# Side-chain swaps in a nanobody against a Clostridioides difficile DUF4116 protein

The surface covered by this nanobody lay near the C-terminal end of the target sequence, taken from a DUF4116 domain-containing protein of Clostridioides difficile. It was built from helices and adjoining loops, with hydrophobic side chains bordered by charged ones.

Target sequence: MKWDEVNFTKEQINNLYLEAVKQNGLALRYVKKQTEEICLESVRNNGLALEYIKEQTPKLCLEAVRQNGLALNYSQYKTEEICLEAVKQNGLALRYVKKQTDEICLEAVKQNPQALEFVY

Starting nanobody: QVQLQESGGGLVQAGGSLRLSCAASGSVFNIKFMGWYRQAPGKQREFVAISIGTLYYEAGSVKGRFTISRDNAKNTVYLQMNSLEPEDTAVYYCNVKLRGRSYWGQGTQVTVSA

Predicted complex (target, then binder):
Amino acid sequence: MKWDEVNFTKEQINNLYLEAVKQNGLALRYVKKQTEEICLESVRNNGLALEYIKEQTPKLCLEAVRQNGLALNYSQYKTEEICLEAVKQNGLALRYVKKQTDEICLEAVKQNPQALEFVY
Amino acid sequence: QVQLQESGGGLVQAGGSLRLSCAASGSVFNIKFMGWYRQAPGKQREFVAISIGTLYYEAGSVKGRFTISRDNAKNTVYLQMNSLEPEDTAVYYCNVKLRGRSYWGQGTQVTVSA
Repeated sequence: MKWDEVNFTKEQINNLYLEAVKQNGLALRYVKKQTEEICLESVRNNGLALEYIKEQTPKLCLEAVRQNGLALNYSQYKTEEICLEAVKQNGLALRYVKKQTDEICLEAVKQNPQALEFVY
Repeated sequence: QVQLQESGGGLVQAGGSLRLSCAASGSVFNIKFMGWYRQAPGKQREFVAISIGTLYYEAGSVKGRFTISRDNAKNTVYLQMNSLEPEDTAVYYCNVKLRGRSYWGQGTQVTVSA
């Protein structure tokens, strides 16, 4: 049993983690109880924190790829909307799109012509 | 296998026009993705325009002056280049993306004199 978990209330622990992820979104990897608020602040700080979210939602995935399109690699939800936002943020996220529509490919290439290497 | 042949390049004075063509041949089946790139001496290859299905996009540096089009029956893509400037001088390459593989033409020289 860790020292800090024995000596703090659930509310105190939540506030400590919330402050930690506001400073560094990847601190989410140390959070045992991931509330929606903590997850949301984490991916707003660093979209790649999506990798550490235990229960992803479409909302969290969308926020993550808006911060960093390459977070699409870790997204359990790859809807057309999430993929479009990912490639608009970073065209190379096309690498992680499974269903490549014409619109997704175009937006990726508009953002970064090198995304053409991932069109299939 | 896919082979690409560009044509239509040449020498033109500033303000002039050229129309480039690129014909795809070989194992060409339902080509969705056709485009144009260019490379000036000593510079990196630069995106110019792309056709994806029914969608088209021209790079900002050439938008309004260049227009991409295609004839799917001939598997041919065109680049209409108007209001040419000396900075447009480059070798222009046709590109096709088919089933994850990129195919490139040999290039056609465009030279714009002042």

All structures and binding outcomes here came from computation, and none was measured. Residues are numbered sequentially along each chain, not by an antibody scheme. Each mutant was built on and compared with the template, meaning the best design up to that point.

## Phe33Tyr/Asn95Lys

The binder's Phe33, in CDR1, rested against the target's Leu116 and Val119, while Asn95 in CDR3 only grazed Leu116. With Phe33Tyr/Asn95Lys, the binder was predicted to hold the target much as before.

Tyr33 kept only Leu116, and Lys95 met Leu116 and formed a salt bridge with the target's Glu117. The binder's Ile50 gained target Val109, but its Tyr57 lost Leu106. Gains and losses may have cancelled, and the template stayed.

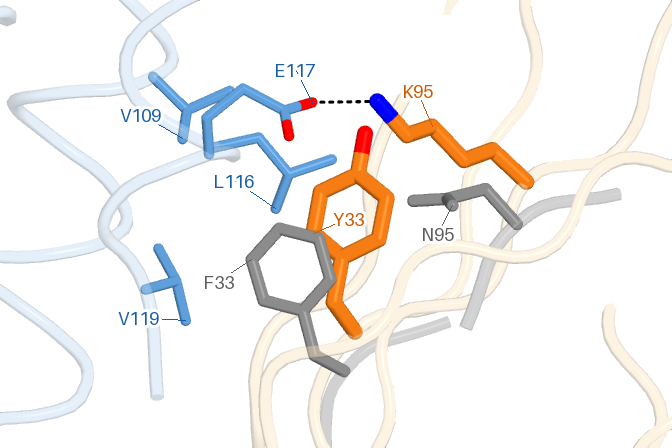
Phe33Tyr/Asn95Lys beside target Val109, Leu116, Glu117 and Val119, with old side chains gray, new ones orange and target residues blue. Only one of the repeated predictions is pictured each time, with dashes for its possible hydrogen bonds; some don't hold up in repeat predictions, and the text doesn't count them.

## Gly100Val

Gly100 in the binder's CDR3 brushed the target's Val119 and Tyr120. The Gly100Val interface was modelled as binding about equally well.

Valine made the same glancing contact, so its added bulk apparently found little use. The binder's Ile50 gained target Val109, while its Phe33 lost Val119 and its Phe47 lost Val109. The swap was not kept.

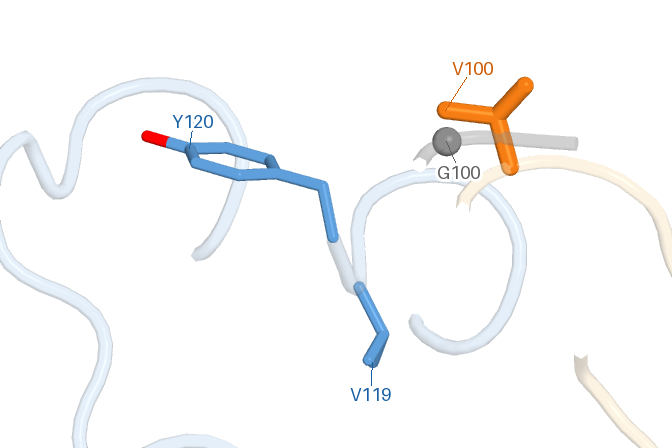
Gly100Val near target Val119 and Tyr120.

## Gly53Pro/Leu55Phe

In the binder's CDR2, Gly53 skimmed the target's Asp102, and Leu55 lay across Asp102, Glu103 and Leu106. The Gly53Pro/Leu55Phe mutant was dropped, with far weaker predicted binding.

It could not be placed reliably on the target. Proline may have distorted the loop, or phenylalanine may have crowded the helix, but the pair could not separate these possibilities.

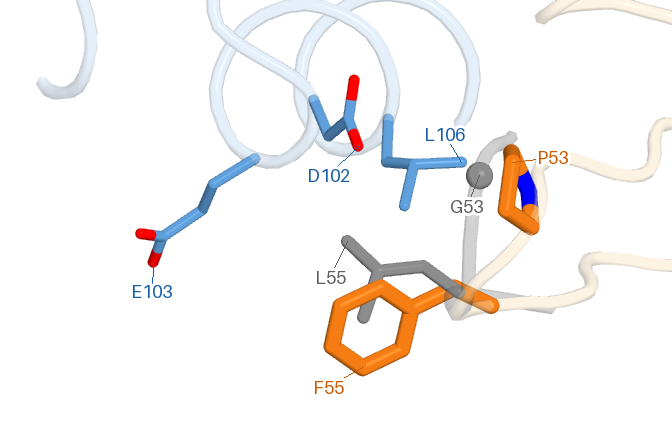
Gly53Pro/Leu55Phe beside target Asp102, Glu103 and Leu106.

## Lys32Glu/Leu55Ile

The binder's Lys32, in CDR1, formed a salt bridge with the target's Asp102, which Leu55 also touched along with Glu103 and Leu106. The computed effect of Lys32Glu/Leu55Ile on binding was strongly unfavorable, and the template stood.

No dependable binding geometry emerged. Placing glutamate opposite aspartate was a likely cause, although isoleucine's different branching could have contributed.

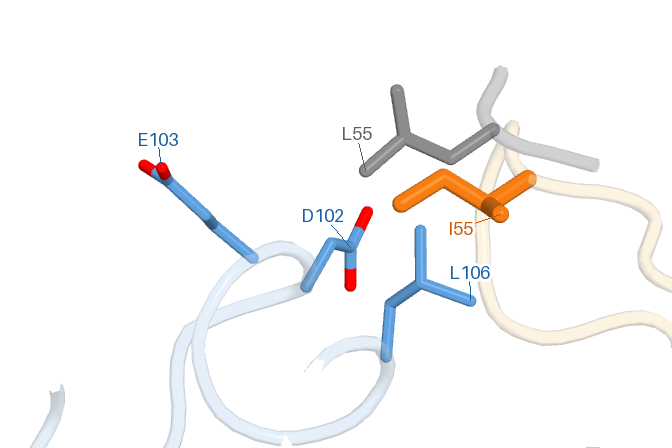
Leu55Ile beside target Asp102, Glu103 and Leu106.

## Ile52Val/Tyr57Arg

Ile52 in the binder's CDR2 nestled against the target's Asp102, Cys105 and Leu106, and Tyr57 covered Leu106 and Lys110. The Ile52Val/Tyr57Arg swaps reduced predicted affinity and were discarded.

The complex was too uncertain to assign contacts. Valine offers less hydrophobic surface than isoleucine, and arginine would bring positive charge toward the target's Lys110, so either might have hurt.

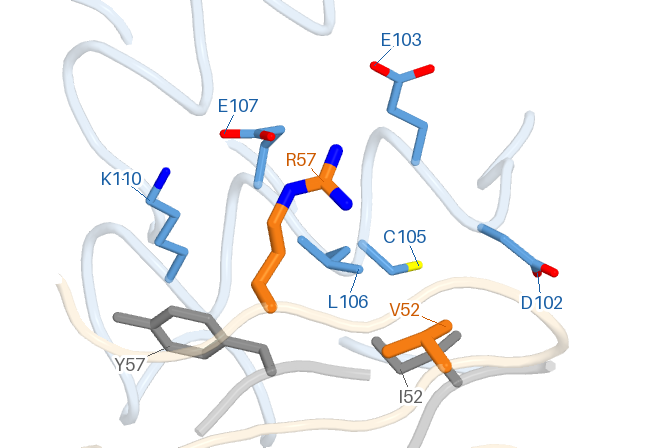
Ile52Val/Tyr57Arg amid target Asp102, Cys105, Leu106 and Lys110.

## Tyr57Trp

The binder's Tyr57, lying over target Leu106 and Lys110, was next changed alone. Set against the template, the expected affinity of Tyr57Trp came out ahead.

Tryptophan kept both partners, and the binder's Ile50 gained Leu106, though its Phe33 lost target Val119. The broader ring probably covered the leucine and the lysine's hydrocarbon stem more fully. This mutant became the template.

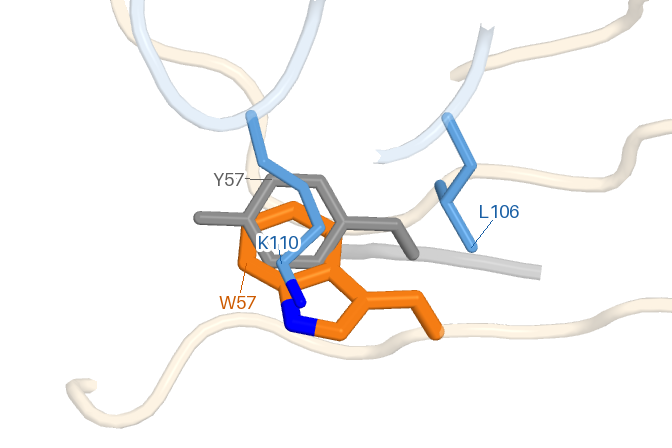
Tyr57Trp against target Leu106 and Lys110.

## Trp57Tyr/Gly100Arg

The binder's Trp57 spanned target Leu106 and Lys110, while its Gly100 still only brushed Val119 and Tyr120. With Trp57Tyr/Gly100Arg, the binder was expected to grip the target less tightly.

Arg100 leaned on the target's Tyr120, but Tyr57 reached only Lys110, and the binder's Ile50 also lost Leu106. Giving up tryptophan plausibly explained the decline, with arginine failing to compensate. The template kept Trp57.

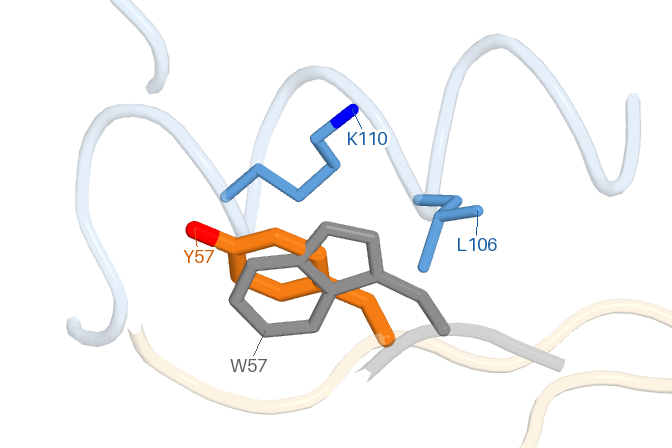
Trp57Tyr next to target Leu106 and Lys110.

## Leu55Phe/Lys97Ser

The binder's Leu55 touched target Asp102, Glu103 and Leu106. Its Lys97, in CDR3, lay along Leu116 and Val119 and hydrogen-bonded to the backbone of Leu116 and Glu117. The Leu55Phe/Lys97Ser interface was predicted to bind far worse and was rejected.

No trustworthy arrangement was found. Serine is too short to replace lysine's reach, but Phe55 had now appeared in two poor mutants, so blame remained shared.

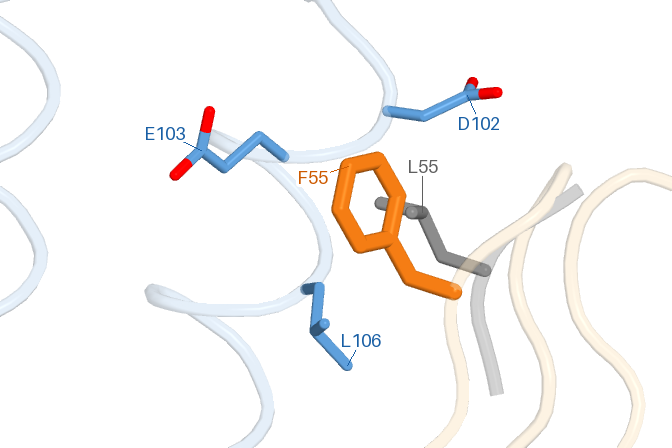
Leu55Phe beside target Asp102, Glu103 and Leu106.

## Phe33Trp/Leu55Val

In this template, the binder's Phe33 contacted target Val109 and Leu116, and its Leu55 remained on Asp102, Glu103 and Leu106. Phe33Trp/Leu55Val was set aside, as its modelled binding was weaker.

Its position on the target was uncertain. Tryptophan may have been too large for the site, or valine's branching may have suited CDR2 poorly.

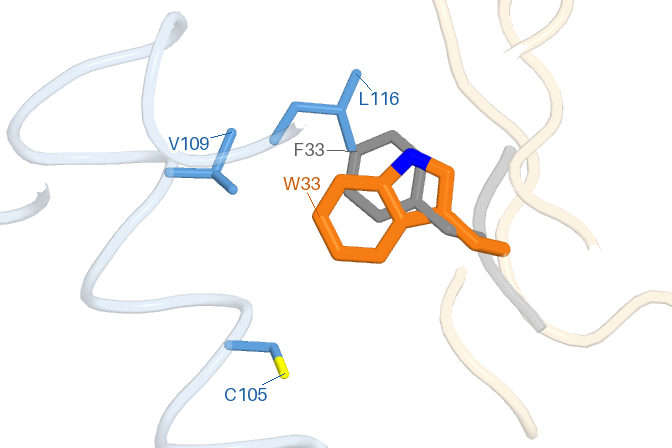
Phe33Trp near target Cys105, Val109 and Leu116.

## Lys32Glu

Here the binder's Lys32, paired with the target's Asp102, was swapped by itself. The predicted effect of Lys32Glu was severely unfavorable, leaving the template unchanged.

Again no reliable complex formed in the model. The charge reversal was enough by itself, probably because attraction to Asp102 became repulsion. It could therefore have accounted for the Lys32Glu/Leu55Ile result without any harm from isoleucine.

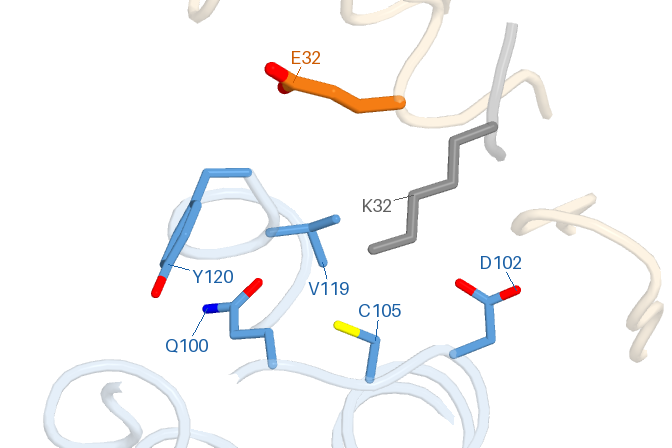
Lys32Glu among target Gln100, Asp102, Val119 and Tyr120.

## Asn95Met

The binder's Asn95 made only a faint contact with target Leu116. The Asn95Met swap was roughly neutral for computed affinity.

Methionine settled against Leu116, but the binder's Lys32 lost its salt bridge to target Asp102, perhaps offsetting the gain. As with lysine earlier, a longer side chain reached the target without evident benefit, and Asn95 stayed.

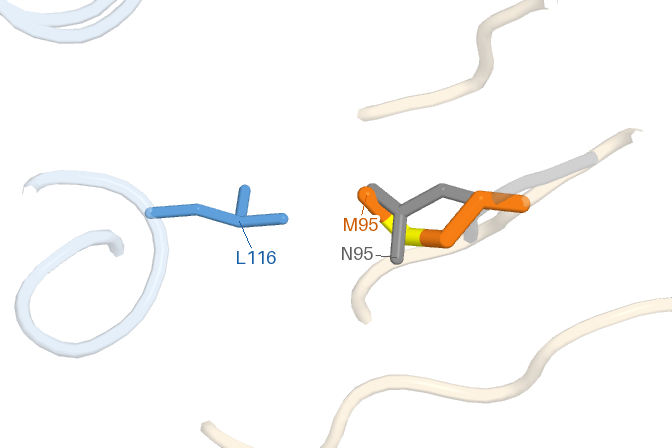
Asn95Met beside target Leu116.

## Lys32Arg/Phe33Ala

In the binder's CDR1, Lys32 paired with target Asp102, and Phe33 rested on Val109 and Leu116. The predicted affinity of Lys32Arg/Phe33Ala exceeded the template's.

Arg32 kept the salt bridge, hydrogen-bonded to the backbone of the target's Gln100, Thr101 and Tyr120, and lay against Tyr120. Ala33 had no consistent partner. The binder's Tyr37 gained target Leu116, while its Phe47 lost Val109 and both Ile50 and Trp57 lost Leu106.

Arginine's guanidinium group can donate hydrogen bonds in several directions, and alanine may have made room for it, although neither swap was tested alone. Both entered the template.

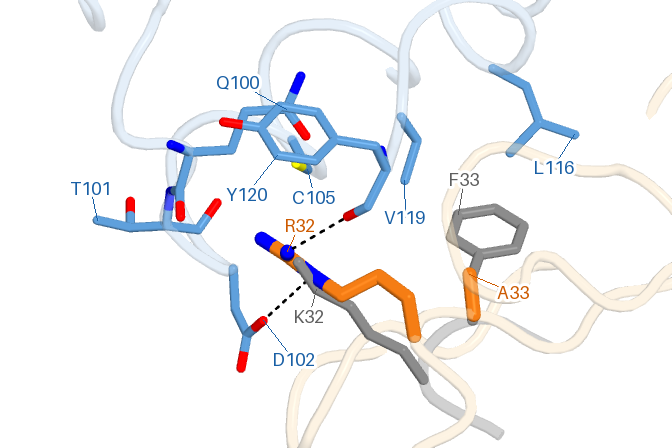
Lys32Arg/Phe33Ala with target Gln100, Thr101, Asp102, Leu116 and Tyr120.

## Ile52Lys/Lys97Trp

The binder's Ile52 sat on target Asp102, Cys105 and Leu106. Its Lys97 touched Leu116 and Val119 and hydrogen-bonded to their backbone and that of Glu117. With Ile52Lys/Lys97Trp, the binder was predicted to bind much less avidly, and the template held.

No convincing placement emerged. Lysine may have carried charge into a largely nonpolar site at 52, while tryptophan could hardly reproduce the flexible hydrogen-bond donor at 97.

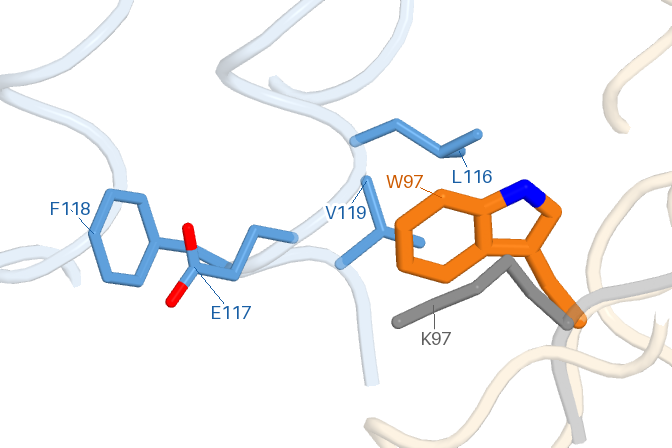
Lys97Trp laid onto the earlier design's pose, near target Leu116, Glu117, Phe118 and Val119.

## Ile52Tyr/Gly100Ile

The binder's Ile52 again faced target Asp102, Cys105 and Leu106, with its Gly100 at the fringe near Val119 and Tyr120. The modelled Ile52Tyr/Gly100Ile interface bound far more poorly and was not retained.

Its contacts could not be established. Since valine had been tolerated at 100 in an earlier template, crowding by tyrosine at 52 seemed the likelier cause.

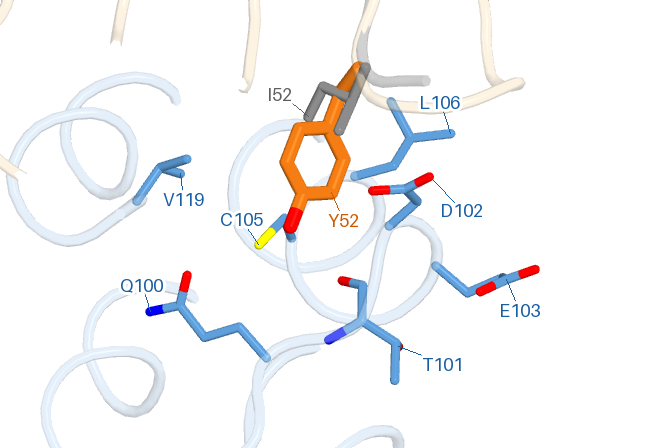
Ile52Tyr laid onto the earlier design's pose, among target Asp102, Glu103, Cys105 and Leu106.

## Ile52Pro/Thr54Tyr

Alongside Ile52 and its contacts with target Asp102, Cys105 and Leu106, the binder's Thr54 just reached Asp102. Ile52Pro/Thr54Tyr was abandoned, its expected binding being much weaker.

The model gave no settled orientation. Proline could have bent CDR2 while removing isoleucine's hydrophobic contact, though the bulky Tyr54 might also have interfered.

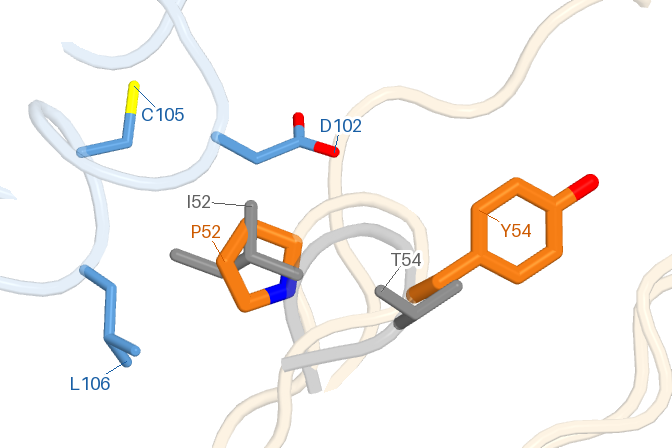
Ile52Pro/Thr54Tyr beside target Asp102, Cys105 and Leu106.

## Ile50Thr/Leu55Gly

In the binder's CDR2, Ile50 touched target Val109, and Leu55 covered Asp102, Glu103 and Leu106. The computed effect of Ile50Thr/Leu55Gly on binding was favorable, and both swaps were kept.

Thr50 only skimmed Val109 and Leu116, and Gly55 scarcely met Leu106. The binder's Arg32 gained close contact with target Thr101 and Val119, and its Phe47 gained Leu116. Backbone hydrogen bonds from Arg32 to Thr101 and from Lys97 to Val119 disappeared. The contacts did not clearly explain the gain, though smaller side chains may have let the binder settle differently.

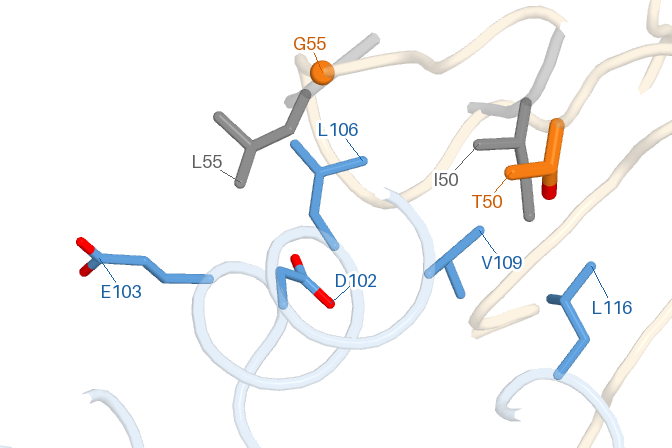
Ile50Thr/Leu55Gly near target Asp102, Glu103, Leu106, Val109 and Leu116.

## The final design

The best design carried Lys32Arg/Phe33Ala/Ile50Thr/Leu55Gly/Tyr57Trp. Its predicted binding was far better than the starting nanobody's, with moderate confidence in the modelled interface.

Final nanobody: QVQLQESGGGLVQAGGSLRLSCAASGSVFNIRAMGWYRQAPGKQREFVATSIGTGYWEAGSVKGRFTISRDNAKNTVYLQMNSLEPEDTAVYYCNVKLRGRSYWGQGTQVTVSA

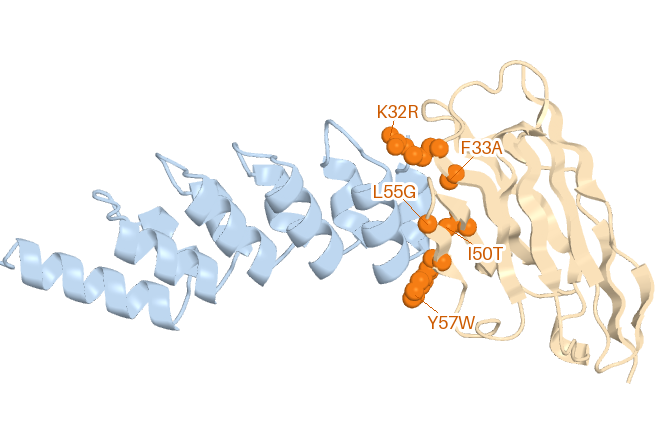
The final complex, with the target pale blue, the binder pale orange and side chains that differ from the start as orange spheres.

## What this target wanted from a binder

The predictions favored a positive side chain at binder position 32, where arginine paired with the target's Asp102, hydrogen-bonded to the backbone of Gln100 and Tyr120, and touched Thr101, Val119 and Tyr120. They also favored a broad aromatic ring at 57, where tryptophan finally covered target Val109 and Lys110.

Three unchanged binder residues completed the interface. Ile52 supplied a branched hydrophobic side chain against target Asp102, Cys105 and Leu106. Lys97 offered a long stem against Leu116 and Val119, plus a hydrogen bond to the Leu116 backbone. Framework Phe47, never varied, covered Pro113 and Leu116. Every mutant altering 52 or 97 fared worse, though each carried a second swap.

Around these anchors, the predictions favored small residues at binder positions 33, 50 and 55, each tested only in combination, and showed no benefit from enlarging 95 or 100. They argued most directly against negative charge at 32, and more tentatively against proline in CDR2, arginine at 57, or aromatic bulk at 52 and 55.